Engineer: The target is a glutathione peroxidase from Basidiomycota: MTSEEIKKKVEDAINDHAIVAFTKSHCPYCKATKKTFEELNKEIHVVELDQCEDGAEIQAYLKTKTGQGTVPNIFIHQNHIGGNSDLQKLKEEGELLKMFH

The starting minibinder is: SSSPAAIAAARAKMDKLEEVMVAEMLRAKAYYMKQAKKNGNALTEMKFKLMDLMEKLRNKIDDIIEEEGITDDEIIDELIKEHLDRAKKKVEQ

Here is the predicted structure of the unmutated complex.
């Protein structure tokens, strides 16, 4: 895919879903992220980067967009949350539920 | 699937990465344990800092897997589990 097609694919995923996580299948921290949203009864859209042909290009674009090259890479209502440690911190601080408005 | 030579090279790089990351985690732990004498939320900050460093270790393992060309899912799962479990144990002792 071209770089403009990669950008569109990523932006569409972020814009079309309330909660998006970019993940990899061999990642316990991605599993922890999914479990957190499951426990809150929140639907999450998952893009598994190691299961798609353009996953490396998507990950590179996310690093350019957000400064974060790591997975999980989490967005709630188009706001960049960060990784699993950032999500768990928001949850413990009582700030996570506020993000769903 | 992946050759024994590629797996051995990956393990050597991951052992070194683990050592570097464990040292960083132990420095963070020492810092926050010292701060806990003065600051009631230092242990909470330590928890999230250590979680962040473990996440970074996991992600840096991916760089090594890609570099060495390892594609066997069962080998990948074992390498990840081995190094994460070992790092966690070294930091918790």
């Amino acid at each position: 895919m071209t770089s403009e097609e990669i950008k569109k694919k990523v932006e569409d995923a972020i814009n079309d879903h309330a909660i998006v996580a970019f993940t990899k299948s061999h990642c316990p921290y991605c599993k922890a992220t999914k479990k957190t949203f499951e426990e809150l009864n929140k639907e999450i859209h998952v893009v598994e980067l190691d299961q798609c042909e353009d996953g490396a290009e998507i990950q590179a674009y996310l690093k350019t967009k957000t400064g974060q090259g790591t997975v999980p890479n989490i967005f709630i209502h188009q706001n960049h949350i960060g990784g699993n440690s950032d999500l768990q911190k928001l949850k413990e601080e009582g700030e996570l539920l506020k993000m769903f408005h | 699937s992946s050759s024994p030579a590629a797996i051995a090279a990956a393990r050597a790089k991951m052992d070194k990465l683990e050592e570097v990351m464990v040292a960083e985690m132990l420095r963070a732990k020492a810092y926050y344990m010292k701060q806990a004498k003065k600051n009631g939320n230092a242990l909470t900050e330590m928890k999230f800092k250590l979680m962040d460093l473990m996440e970074k270790l996991r992600n840096k393992i991916d760089d090594i897997i890609e570099e060495e060309g390892i594609t066997d899912d069962e080998i990948i799962d074992e390498l990840i589990k081995e190094h994460l479990d070992r790092a966690k144990k070294k930091v918790e002792q």

Analyst: All structures and binding outcomes here are computed predictions, not measurements.

Engineer: Will K47F+D52K, in the binder's helix 2, let it engage the target more strongly?

Analyst: No, less strongly, by prediction. Lys47 forms a salt bridge with target Glu92, and Asp52 hydrogen-bonds to target Ser85. The variant has no reliable pose, and either substitution could be responsible.

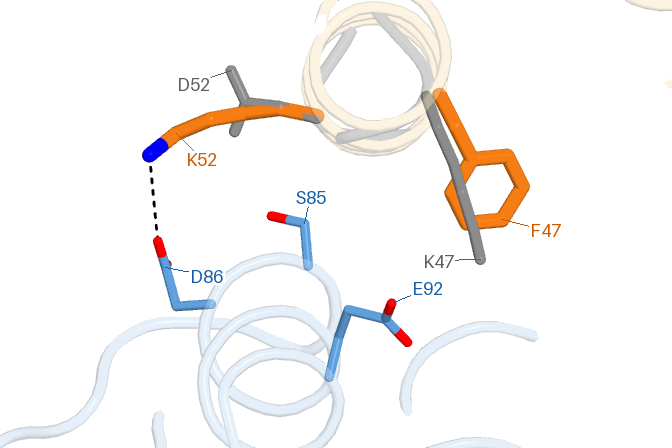
K47F+D52K near Ser85, Asp86 and Glu92, with old side chains gray, new ones orange and target residues blue. Each close-up shows one of several predicted models, with close polar atoms joined by dashes; a bond that most other predictions lack is treated as absent in the text.

Engineer: Would you expect N59Q, also in helix 2, to loosen the binder's hold?

Analyst: Yes, the predicted hold loosens greatly. Asn59 rests against target Thr70 and hydrogen-bonds to the backbone of Val71. Glutamine leaves the pose uncertain, perhaps because its extra carbon puts the amide out of position.

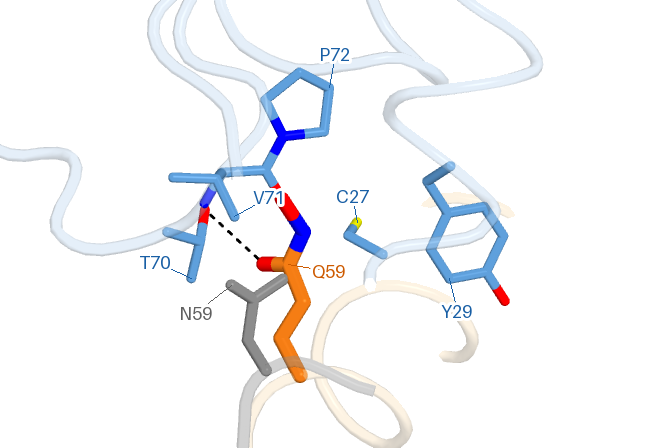
N59Q near target Thr70, Val71 and Pro72.

Engineer: Does F48L, in the same helix, bind less or more avidly than the running best?

Analyst: Less avidly, the prediction says. Phe48 lies against Gln88, Lys89 and Glu92 on a target helix. Leucine gives no dependable pose and may cover their side-chain carbons less well than a flat ring.

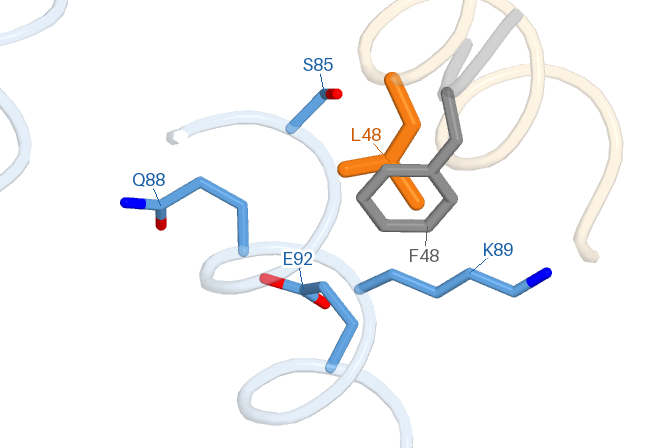
F48L near target Gln88, Lys89 and Glu92.

Engineer: Does F48W reduce the binder's affinity?

Analyst: Yes, predicted affinity falls. Tryptophan is aromatic too, but the variant cannot be placed with confidence. Its larger ring may not fit where phenylalanine sits.

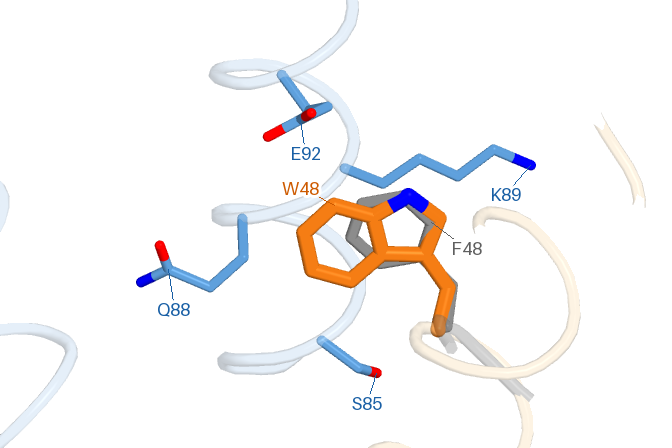
F48W beside target Gln88, Lys89 and Glu92.

Engineer: Does I76L, in the binder's helix 3, cost us anything in binding?

Analyst: No, it brings a large predicted gain and becomes the running best. Both isoleucine and leucine lean on target His26, so the contacts do not explain the gain.

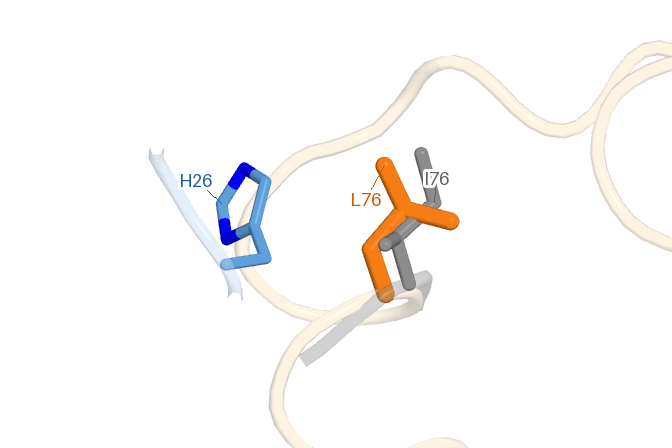
I76L beside target His26.

Engineer: Will D52R let the binder engage more strongly?

Analyst: No, the modelled binding is weaker. Asp52 only grazes target Ser85 in the running best. Arginine makes a salt bridge with target Asp86, and binder Glu55 gains a hydrogen bond to Ser85, but these additions bring no overall benefit.

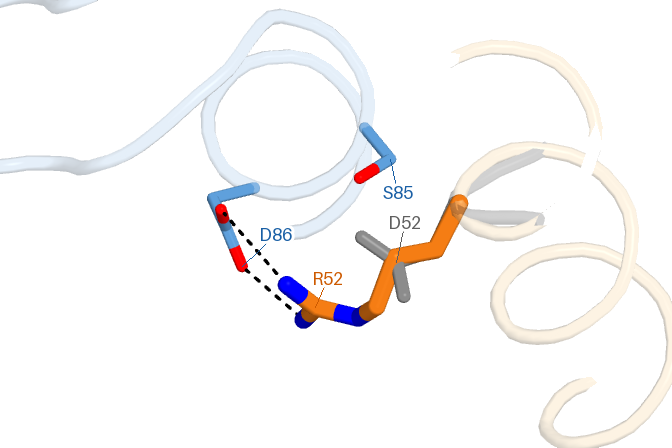
D52R near target Ser85 and Asp86.

Engineer: Would you expect L84F, in helix 3, to loosen the hold?

Analyst: No, it tightens the predicted hold and joins I76L in the running best. Leu84 touches target Pro28, whereas phenylalanine meets Tyr29. Binder Arg58 now reaches Pro28, and Glu55 trades packing against target Ser85 for Gly83.

The new packing seems to outweigh some drawbacks: binder Asp62 loses its salt bridge to Lys24, Asp73 loses its hydrogen bond to His26, and Asp52 nears the target's like-charged Asp86.

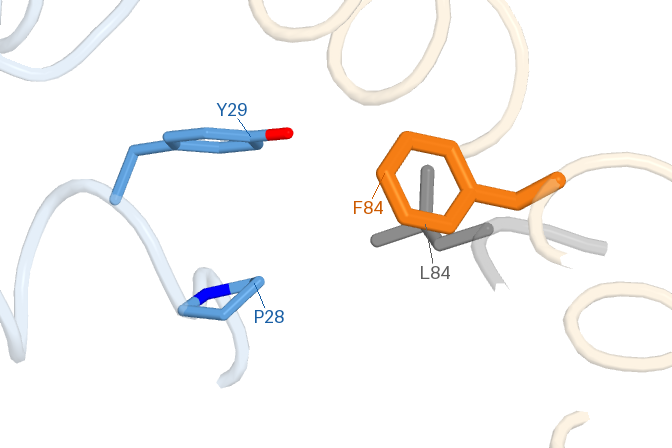
L84F near target Pro28 and Tyr29.

Engineer: Does F48Q bind less or more avidly than the running best?

Analyst: Far less avidly, as computed. Glutamine keeps contact with target Lys89 but loses Gln88 and Glu92, suggesting that a slim, polar side chain cannot span this patch.

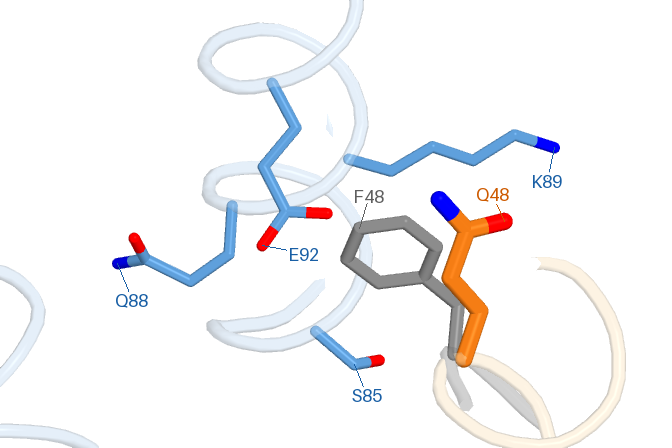
F48Q near target Gln88, Lys89 and Glu92.

Engineer: Does E55K, in helix 2, reduce affinity?

Analyst: Yes, predicted affinity drops sharply. Glu55 nestles against target Tyr29, Gly83 and Asn84 and hydrogen-bonds to the backbone of Asn84 and Ser85. Backbone NH groups at the start of a helix suit a carboxylate. Lysine cannot accept their hydrogen bonds, which may be why no clear pose emerges.

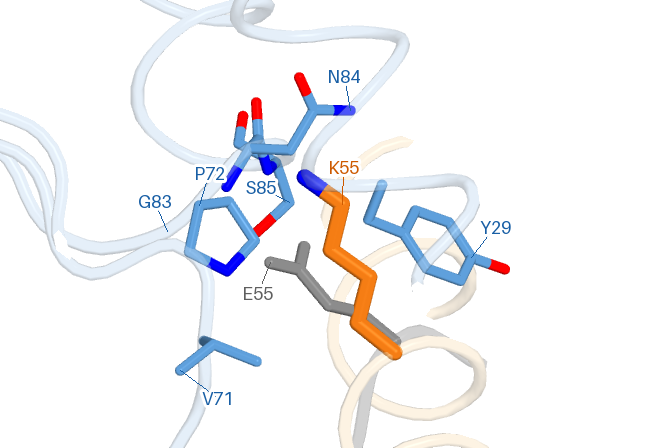
E55K overlaid on the earlier design's pose, near target Tyr29, Gly83, Asn84 and Ser85.

Engineer: Does F48R cost us any binding?

Analyst: Yes, much of the predicted binding is lost, and the pose is unresolved. Arginine could in principle pair with target Glu92, but it also brings positive charge toward Lys89 and probably packs less well than the ring.

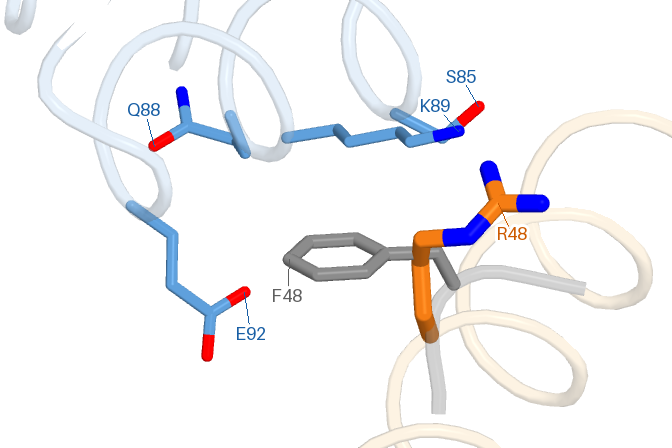
F48R near target Gln88, Lys89 and Glu92.

Engineer: Will reverting with L76I let the binder engage more strongly?

Analyst: No, about as strongly, by prediction, so Leu76 stays. Neither side chain now touches the target consistently. Leucine's earlier advantage may depend on the rest of the design, which has since gained Phe84.

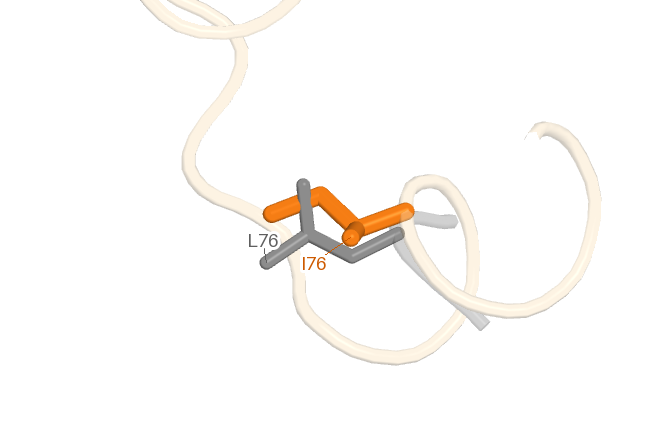
L76I, with no target residue close enough to show.

Engineer: Would you expect E55Y+R58L, both in helix 2, to loosen the hold?

Analyst: Yes, I expect it to loosen greatly. Arg58 hydrogen-bonds to the backbone of target His26 and lies against Pro28 and Tyr29. The variant removes that bond along with Glu55's carboxylate and has no trustworthy pose. The two effects cannot be separated.

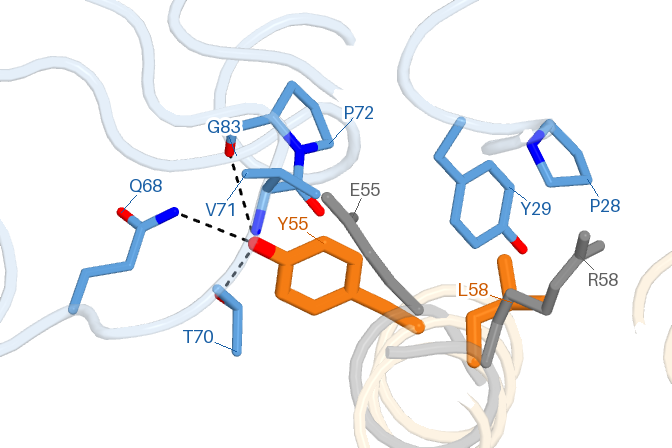
E55Y+R58L near target Pro28, Tyr29, Val71 and Gly83.

Engineer: Does E66R, further along helix 2, bind less or more avidly than the running best?

Analyst: Less avidly, in the prediction. Glu66 forms a salt bridge with target Lys24, while arginine finds no lasting contact. Losing the opposite charge is the likely cause.

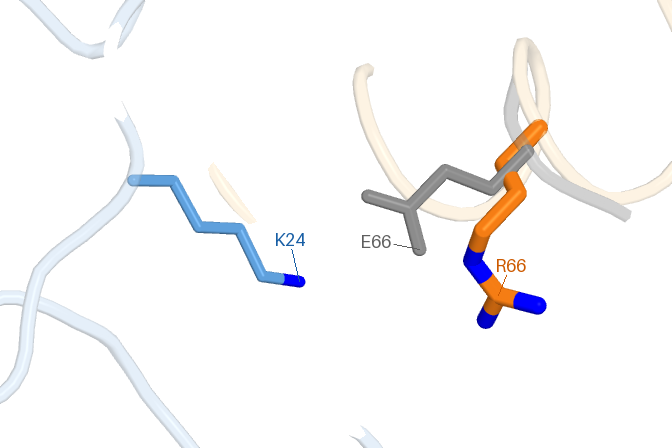
E66R near target Lys24.

Engineer: Does D52P reduce affinity?

Analyst: Yes, computed affinity falls steeply. Proline removes the negative charge near target Asp86, but only touches Ser85 where aspartate hydrogen-bonds to it. Binder Glu55 also loses contact with Gly83. Proline has no backbone NH and may distort helix 2.

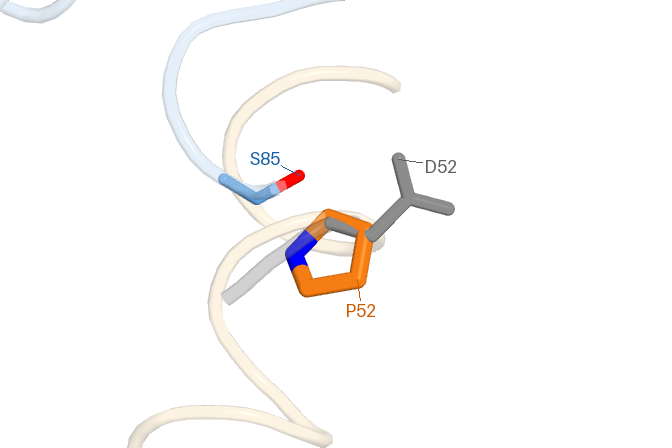
D52P beside target Ser85.

Engineer: Does D63M, in helix 2, cost us any binding?

Analyst: No, predicted binding stays about level, and the running best keeps Asp63. It merely brushes target Lys24, and methionine makes no stable contact, so little seems to be at stake.

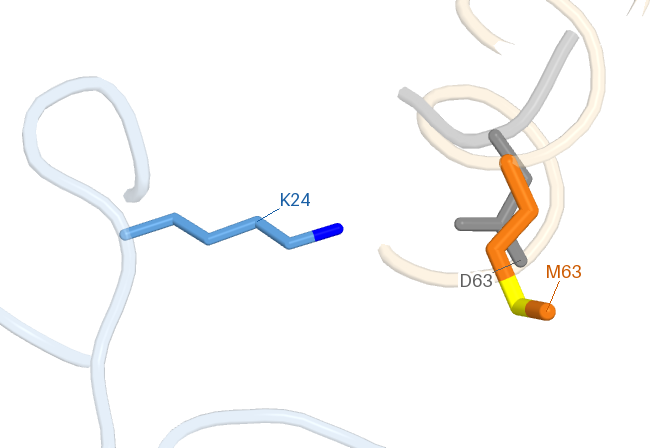
D63M near target Lys24.

Engineer: Will F48S let the binder engage more strongly?

Analyst: No, far less strongly, as modelled. Serine hardly reaches target Ser85 and Lys89 and appears too small to cover the surface beneath Phe48.

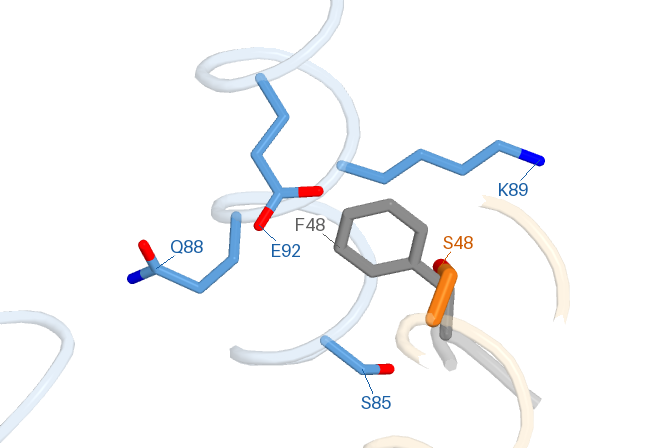
F48S near target Ser85, Gln88, Lys89 and Glu92.

Engineer: Would you expect R58Y+F84L to loosen the hold?

Analyst: No, the predicted hold tightens, and this becomes the running best. Tyr58 gives up arginine's hydrogen bond to the target's His26 backbone but lies across Cys27, Pro28 and Tyr29, a loop and helix start that plausibly suit a ring. The restored Leu84 touches Pro28 as well as Tyr29.

Binder Asp62 again presses against Lys24 in a salt bridge, Asp73 regains its hydrogen bond to His26, and Asp52 no longer crowds Asp86. With both substitutions arriving together, this step alone cannot divide the credit.

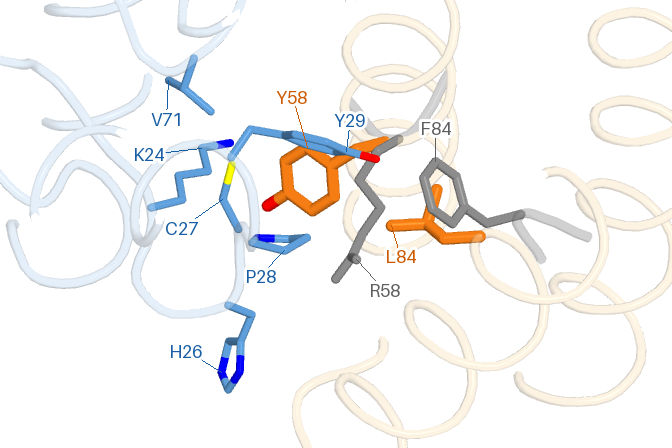
R58Y+F84L near target Lys24, His26, Cys27, Pro28 and Tyr29.

Engineer: Does D73I, in helix 3, bind less or more avidly than the running best?

Analyst: About equally avidly, by prediction, so Asp73 stays. It touches and hydrogen-bonds to target His26, while isoleucine keeps no regular contact. That bond appears dispensable.

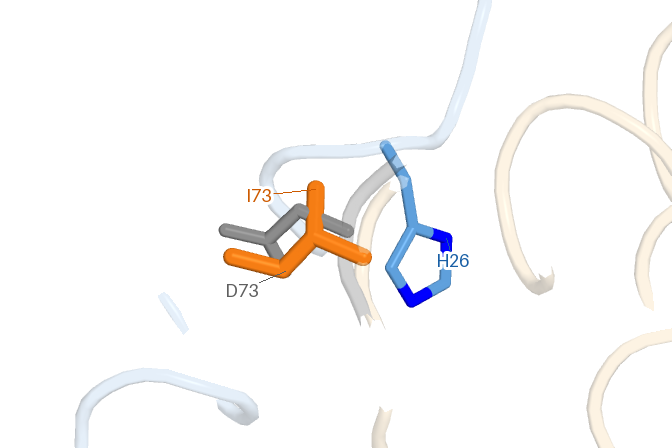
D73I near target His26.

Engineer: With Tyr58 and Leu84 in place, does E55K reduce affinity?

Analyst: Yes, predicted affinity again drops sharply, with no convincing pose. Glu55 still bonds to the backbone of target Asn84 and Ser85 in the running best, and lysine seems no better able to replace it here.

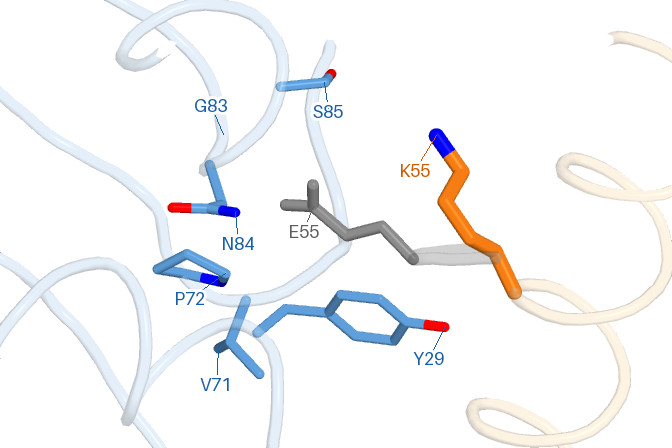
E55K near target Tyr29, Gly83, Asn84 and Ser85.

Engineer: Which design is best overall?

Analyst: The one carrying I76L+R58Y. It has a confidently modelled interface and far better predicted binding than the start: SSSPAAIAAARAKMDKLEEVMVAEMLRAKAYYMKQAKKNGNALTEMKFKLMDLMEKLYNKIDDIIEEEGITDDEILDELIKEHLDRAKKKVEQ

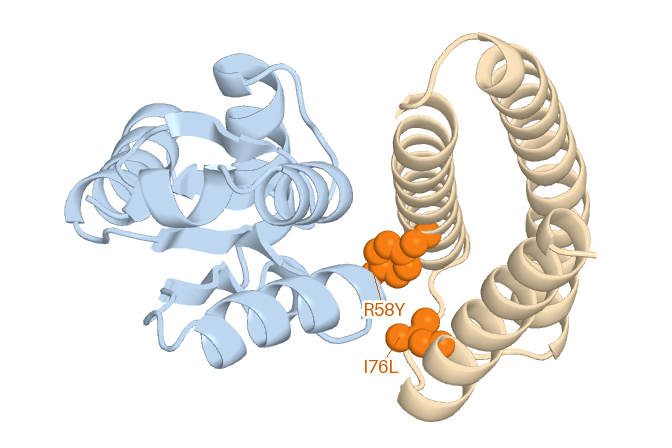
The final complex, with the target pale blue, the binder pale orange and the side chains that differ from the start as orange spheres.

Engineer: What does this target want from a binder?

Analyst: The predictions favor an interface carried by helix 2. They call for Phe48 across target Gln88, Lys89 and Glu92, Glu55 at the backbone of Asn84 and Ser85, and the short amide of Asn59 at the backbone of Val71. They prefer Asp52 near Ser85 and an acidic side chain at 66 facing Lys24.

Over target Pro28 and Tyr29, the best combination is binder Tyr58 with Leu84. Leu76 helps in one setting and is neutral in another, while binder positions 63 and 73 tolerate the hydrophobic replacements tried.

On the binder, the predictions argue against smaller, bulkier or polar replacements for Phe48, a longer amide at 59, proline at 52 and positive charge at 52, 55 or 66, even where it adds a salt bridge.